The binder covers a largely helical surface of human secretoglobin family 1D member 2, where phenylalanine, leucine and alanine side chains lie among charged residues and short stretches of loop. The binder itself is a helical miniprotein of 77 residues. Nothing here comes from a binding experiment: structures and outcomes alike are computed predictions.

Target sequence: EFCPALVSELLDFFFISEPLFKLSLAKFDAPPEAVAAKLGVKRCTDQMSLQKRSLIAEVLVKILKKCSV

Starting binder sequence: MSEREKLIKELLKYAKEFRKEAIKKFKKSKIKKKYLALFIGIYFGYIAVAYDADTNENLKDAIELIKEFLKFVKKIN

This is the structural model for those sequences.
Amino acid sequence: EFCPALVSELLDFFFISEPLFKLSLAKFDAPPEAVAAKLGVKRCTDQMSLQKRSLIAEVLVKILKKCSV
Amino acid sequence: MSEREKLIKELLKYAKEFRKEAIKKFKKSKIKKKYLALFIGIYFGYIAVAYDADTNENLKDAIELIKEFLKFVKKIN
Repeated sequence: EFCPALVSELLDFFFISEPLFKLSLAKFDAPPEAVAAKLGVKRCTDQMSLQKRSLIAEVLVKILKKCSV
Repeated sequence: MSEREKLIKELLKYAKEFRKEAIKKFKKSKIKKKYLALFIGIYFGYIAVAYDADTNENLKDAIELIKEFLKFVKKIN
């Protein structure tokens, strides 16, 4: 079982640029505080290498595919 | 214990509390499913930082950010 929206957001979070990710968040119509928090943690994860982010994302996708979230 | 280990434990503590608060707000219908998905994504970001940050400064930045957002989530009615 699978939560495609969560997986899609996870992949965008790790791999697309911060400006594009900010635009992608518009679909949530979220409070500014939630948007700022998401961008803030992305700035932290963007400091990690692409190799580390790819490994983490692969593990998380596998976990999400096993869970009915 | 080392400074890094202390920072990792602190970050994990706040991330777990944030996850619990987000789920609580969803179960009480204070946030919609799409917002829960956003908040769970934030949680996973902090878990990634806790386990794979390259520097103590990255860990400190993450701790400050999640503490600020946890205050916001707790105030959602």

Each round alters the parent sequence, meaning the best design so far, and is judged against it.

Round 1 makes the changes A37I+L65N and scores far above the starting sequence, which has no reliably predicted placement on the target. Ile37, in binder helix 2, rests against target Phe2, Ala5, Leu6 and Phe28, while Asn65, in helix 3, grazes target Ala36, Ala37, Gly40 and Val41. Isoleucine plausibly fills a hydrophobic patch better than alanine, but the two effects cannot be separated. Both changes are carried forward.

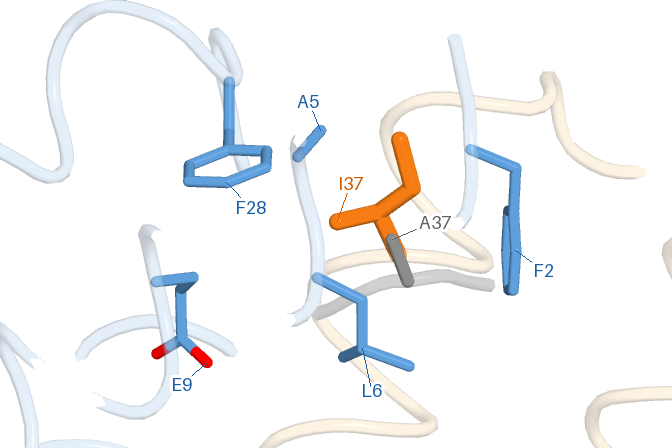
A37I is shown with target Phe2, Ala5, Leu6 and Phe28, with the old side chain gray, the new one orange and target residues blue. The close-ups each come from a single predicted structure, whose polar contacts are dashed; the discussion ignores those that don't recur across predictions.

In round 2, Y46W scores about level with the parent sequence and is not kept. Either ring at this helix 2 position lies against target Val41, so the larger one seems to add little.

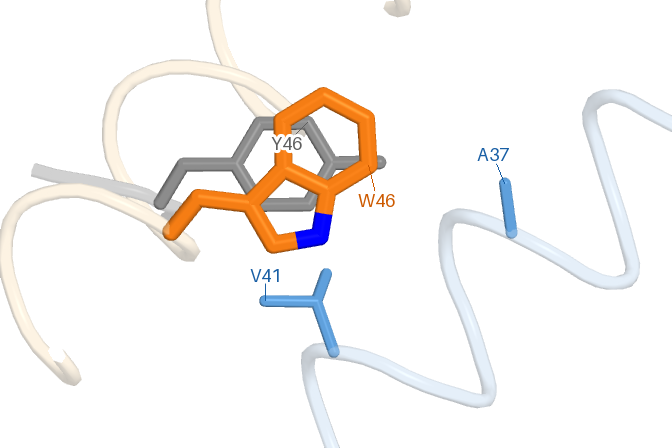
Y46W is shown beside target Ala37 and Val41.

Round 3, D54W, scores far below the parent sequence. Asp54, in a binder loop, forms a salt bridge with target Lys52; with tryptophan there, the binder can no longer be placed with confidence. Trading a charge pair for a bulky neutral ring is the likely cause.

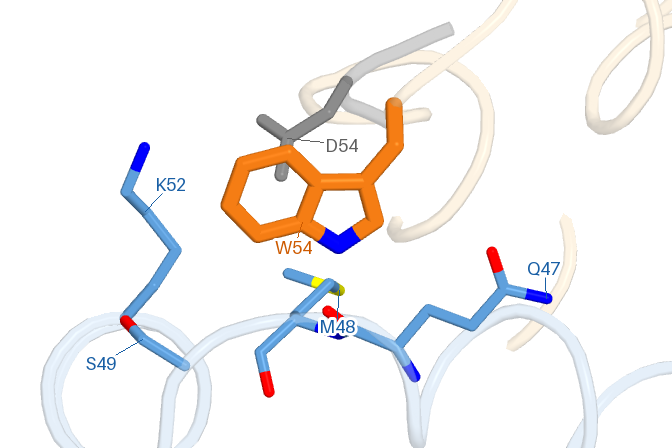
D54W is shown near target Gln47, Met48, Ser49 and Lys52.

With K33W+V49R, round 4 also scores far below the parent sequence. In helix 2, Lys33 originally leans on target Phe2, and Val49 brushes target Val41, Cys44, Thr45 and Met48. The variant has no dependable docked arrangement. A long, charged arginine may suit that mostly nonpolar patch poorly, though either change could be responsible.

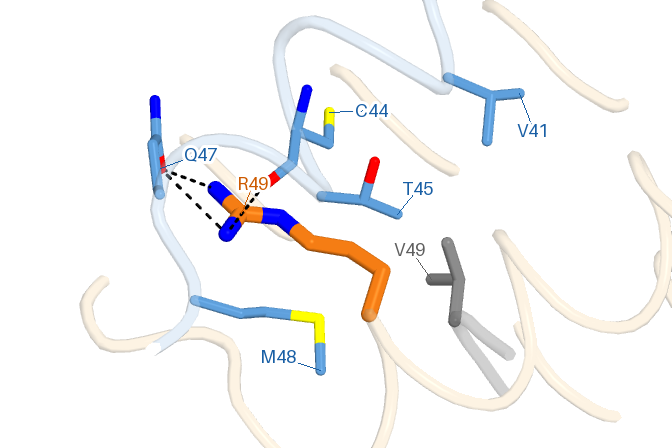
V49R is shown with target Val41, Cys44, Thr45 and Met48.

Round 5 tests F44I+N58E, which scores far below the parent sequence. Phe44 in helix 2 spans target Leu6, Leu10, Leu60 and Leu64, whereas the smaller isoleucine reaches only Leu10 and Leu60. In helix 3, Asn58 hydrogen-bonds to the backbone of target Cys44, while Glu58 lies against target Gln47 instead. Poorer filling of the leucine cluster is a reasonable explanation, but neither change is isolated.

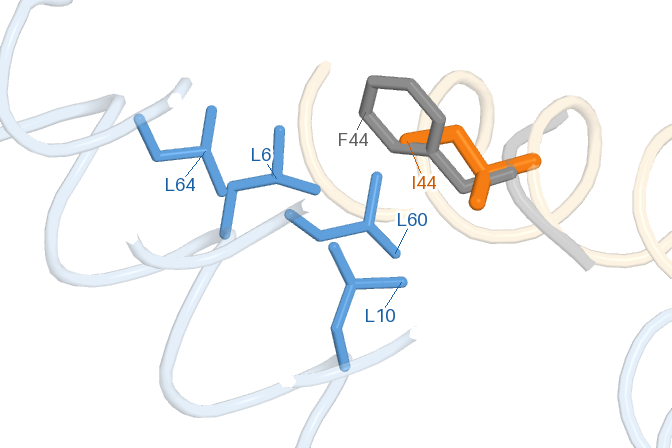
F44I is shown among target Leu6, Leu10, Leu60 and Leu64.

A53W, in round 6, scores below the parent sequence. The binder's loop residue Ala53 only skims target Met48, and tryptophan finds no lasting partner on the target. Its large hydrophobic surface apparently goes unused.

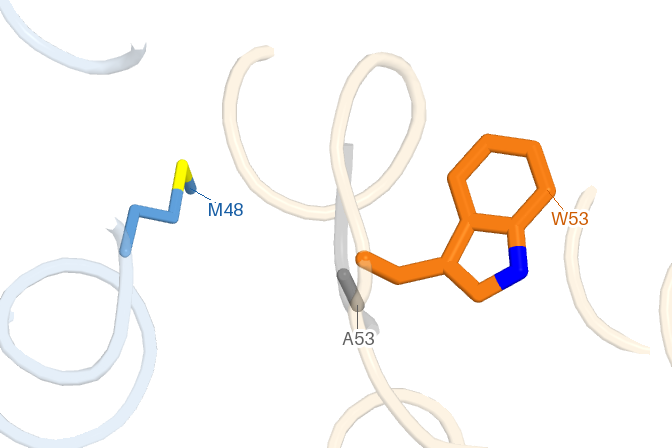
A53W is shown near target Met48.

In round 7, F72L scores far below the parent sequence. Phe72 in helix 3 covers target Pro31 and Glu33; leucine keeps only Glu33, and binder Phe69 loses its own contact with that glutamate. Aromatic rings often stack well on proline, which may be what leucine cannot replace.

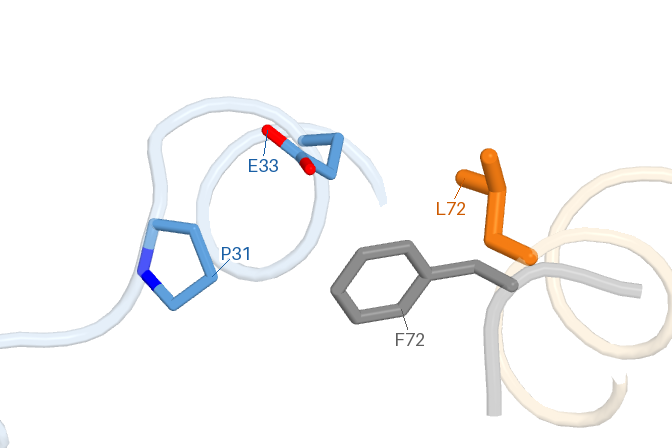
F72L is shown with target Pro31 and Glu33.

Round 8 combines K34Q+A62L and scores far below the parent sequence. In helix 2, Gln34 still touches target Phe28 and adds a hydrogen bond to its backbone, but lacks the salt bridge that Lys34 makes to target Asp29. In helix 3, Leu62 presses on target Val41 and Cys44, where alanine hardly reaches Cys44, and binder Asn58 shifts its hydrogen bond from target Cys44 to Gln47. Lost charge, added bulk or both may be at fault.

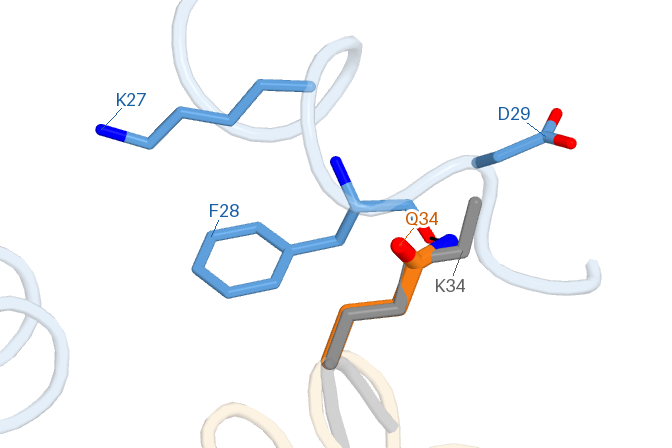
K34Q is shown beside target Lys27, Phe28 and Asp29.

The change in round 9, D52V, scores far below the parent sequence. Asp52 in helix 2 contacts target Met48 and Ile56 and makes a backbone hydrogen bond to target Lys52. Valine retains only Met48. Its side chain branches close to the main chain and may disturb the approach that this bond requires.

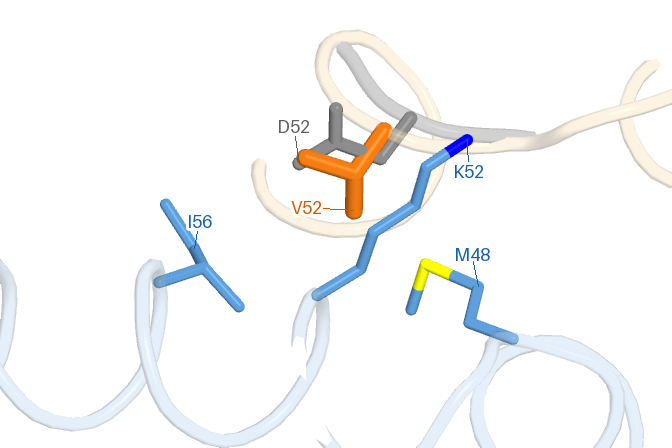
D52V is shown with target Met48, Lys52 and Ile56.

Round 10 introduces I42Y, scoring far below the parent sequence. Ile42 in helix 2 rests on target Lys38. Tyrosine keeps that contact, reaches target Ala34 and hydrogen-bonds to its backbone. These gains do not explain the result, although the ring may be too large for close packing.

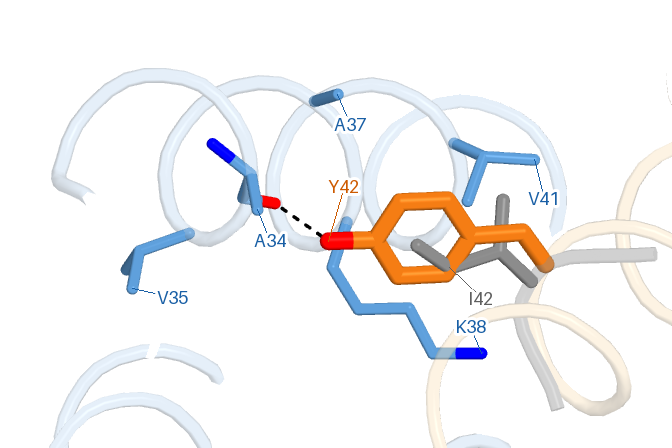
I42Y is shown near target Ala34, Ala37, Lys38 and Val41.

In round 11, I37W scores far below the parent sequence. Tryptophan keeps target Phe2 and Leu6 and reaches Leu64, but gives up Ala5 and Phe28. Nearby, binder Lys33 and Leu36 come away from target Phe2, and binder Lys34 from target Phe28, suggesting that the ring pries this end of helix 2 outward.

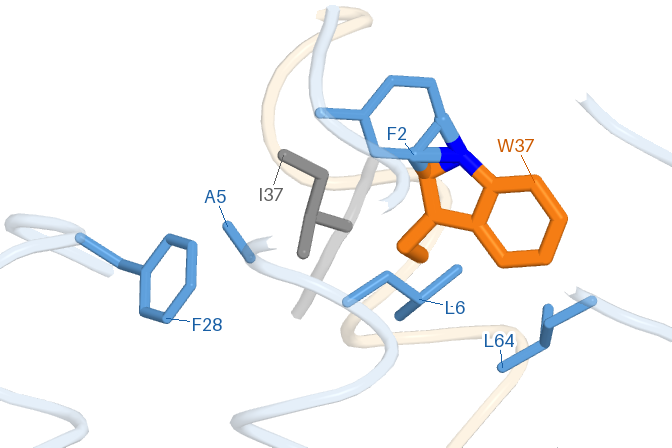
I37W is shown among target Phe2, Ala5, Leu6, Phe28 and Leu64.

Round 12, D52G, scores above the parent sequence and is carried forward. Glycine gives up the aspartate's contacts with target Met48 and Ile56 but preserves the backbone hydrogen bond to target Lys52. Together with the valine result, this suggests that an unhindered backbone matters more here than side-chain packing.

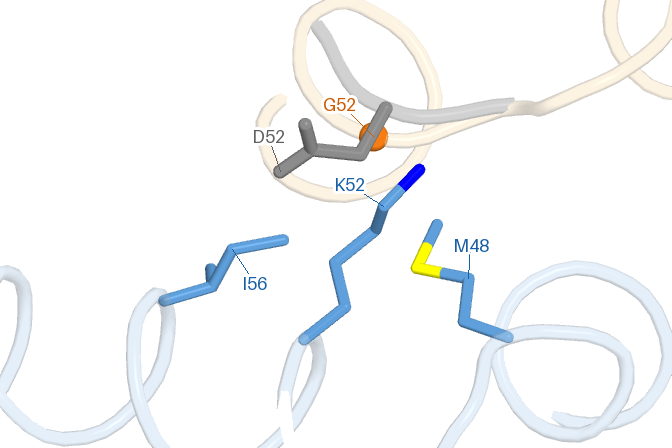
D52G is shown with target Met48, Lys52 and Ile56.

I42A, in round 13, scores above the new parent sequence and is also kept. Alanine only grazes target Lys38, and the backbone hydrogen bond to that lysine passes from binder Gly41 to Leu38. Binder Phe44 gains contact with target Leu10, and binder Asn65 with target Gly40. Alanine thus ranks ahead of isoleucine, and isoleucine ahead of tyrosine, as expected if a small side chain lets the helices settle together.

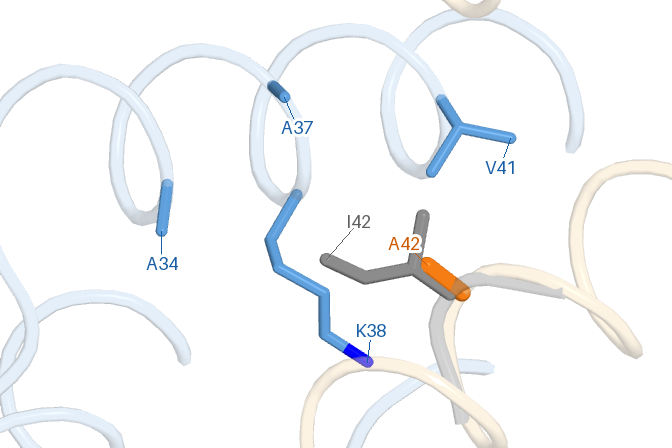
I42A is shown near target Ala34, Ala37, Lys38 and Val41.

Round 14 makes I40L+G45A and scores about the same as the parent sequence, which stays in place. Both sites are in helix 2. Leu40 keeps the isoleucine's contacts with target Phe2 and Leu6 and adds Val69, while Ala45 sits against target Phe13 and Val41, which glycine scarcely meets. Losses elsewhere, at target Ala30 and Gly40, may offset these gains.

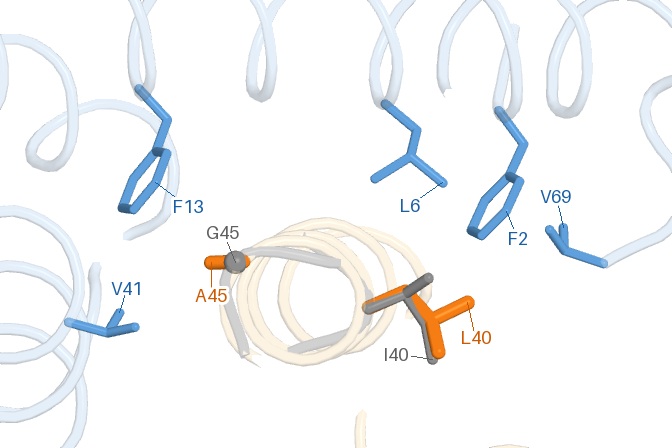
I40L+G45A is shown with target Phe2, Leu6, Phe13, Val41 and Val69.

In round 15, N58P scores on a par with the parent sequence and is not kept. Proline cannot donate the asparagine's hydrogen bond to target Cys44 and only brushes that residue and Gln47. The bond therefore appears dispensable in this background, which cautions against blaming its loss for rounds 5 and 8.

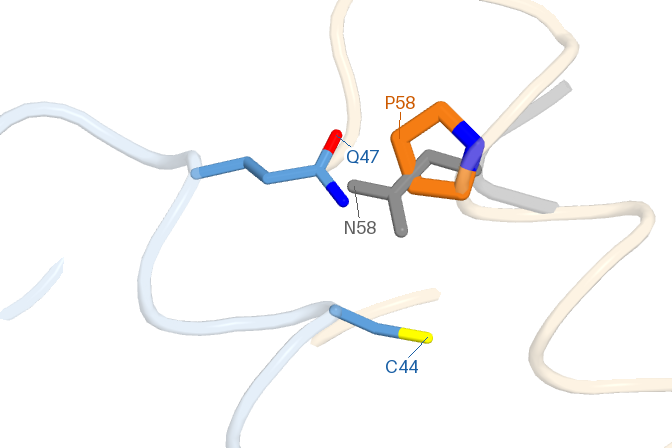
N58P is shown beside target Cys44 and Gln47.

The best design overall is that of round 13, carrying A37I+I42A+D52G+L65N. It scores far above the starting sequence, and its interface is predicted with confidence.

Final binder sequence: MSEREKLIKELLKYAKEFRKEAIKKFKKSKIKKKYLILFIGAYFGYIAVAYGADTNENLKDAIENIKEFLKFVKKIN

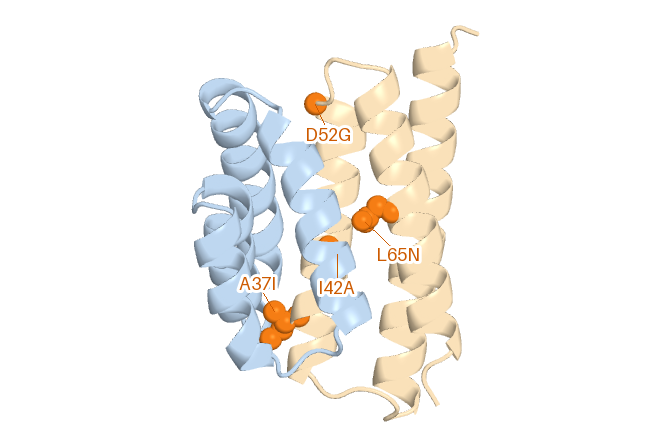
The whole final complex is shown with the target pale blue, the binder pale orange and the side chains that differ from the start as orange spheres.

Against this target, the predictions favor a hydrophobic face on binder helix 2. Ile37, supported by Leu36 and Ile40, covers the patch around target Phe2, and the ring of binder Phe44 spans the target's leucine cluster. On helix 3, they favor an aromatic Phe72 against target Pro31, while binder Asn65 hydrogen-bonds to the backbone of target Ala37 in the final model. The evidence for positions 44 and 65 comes only from paired changes. In the binder's loop, an acidic residue at 54 is preferred opposite target Lys52.

The predictions also favor small residues at binder positions 42 and 52, even at the cost of side-chain contacts, and they tolerate tryptophan at 46 and proline at 58. The choices to avoid are tryptophan at 37, 53 or 54, tyrosine at 42, valine at 52 and leucine at 72. The modelled interface does best with well-fitted side chains on the target's hydrophobic patches and little bulk where the two backbones meet.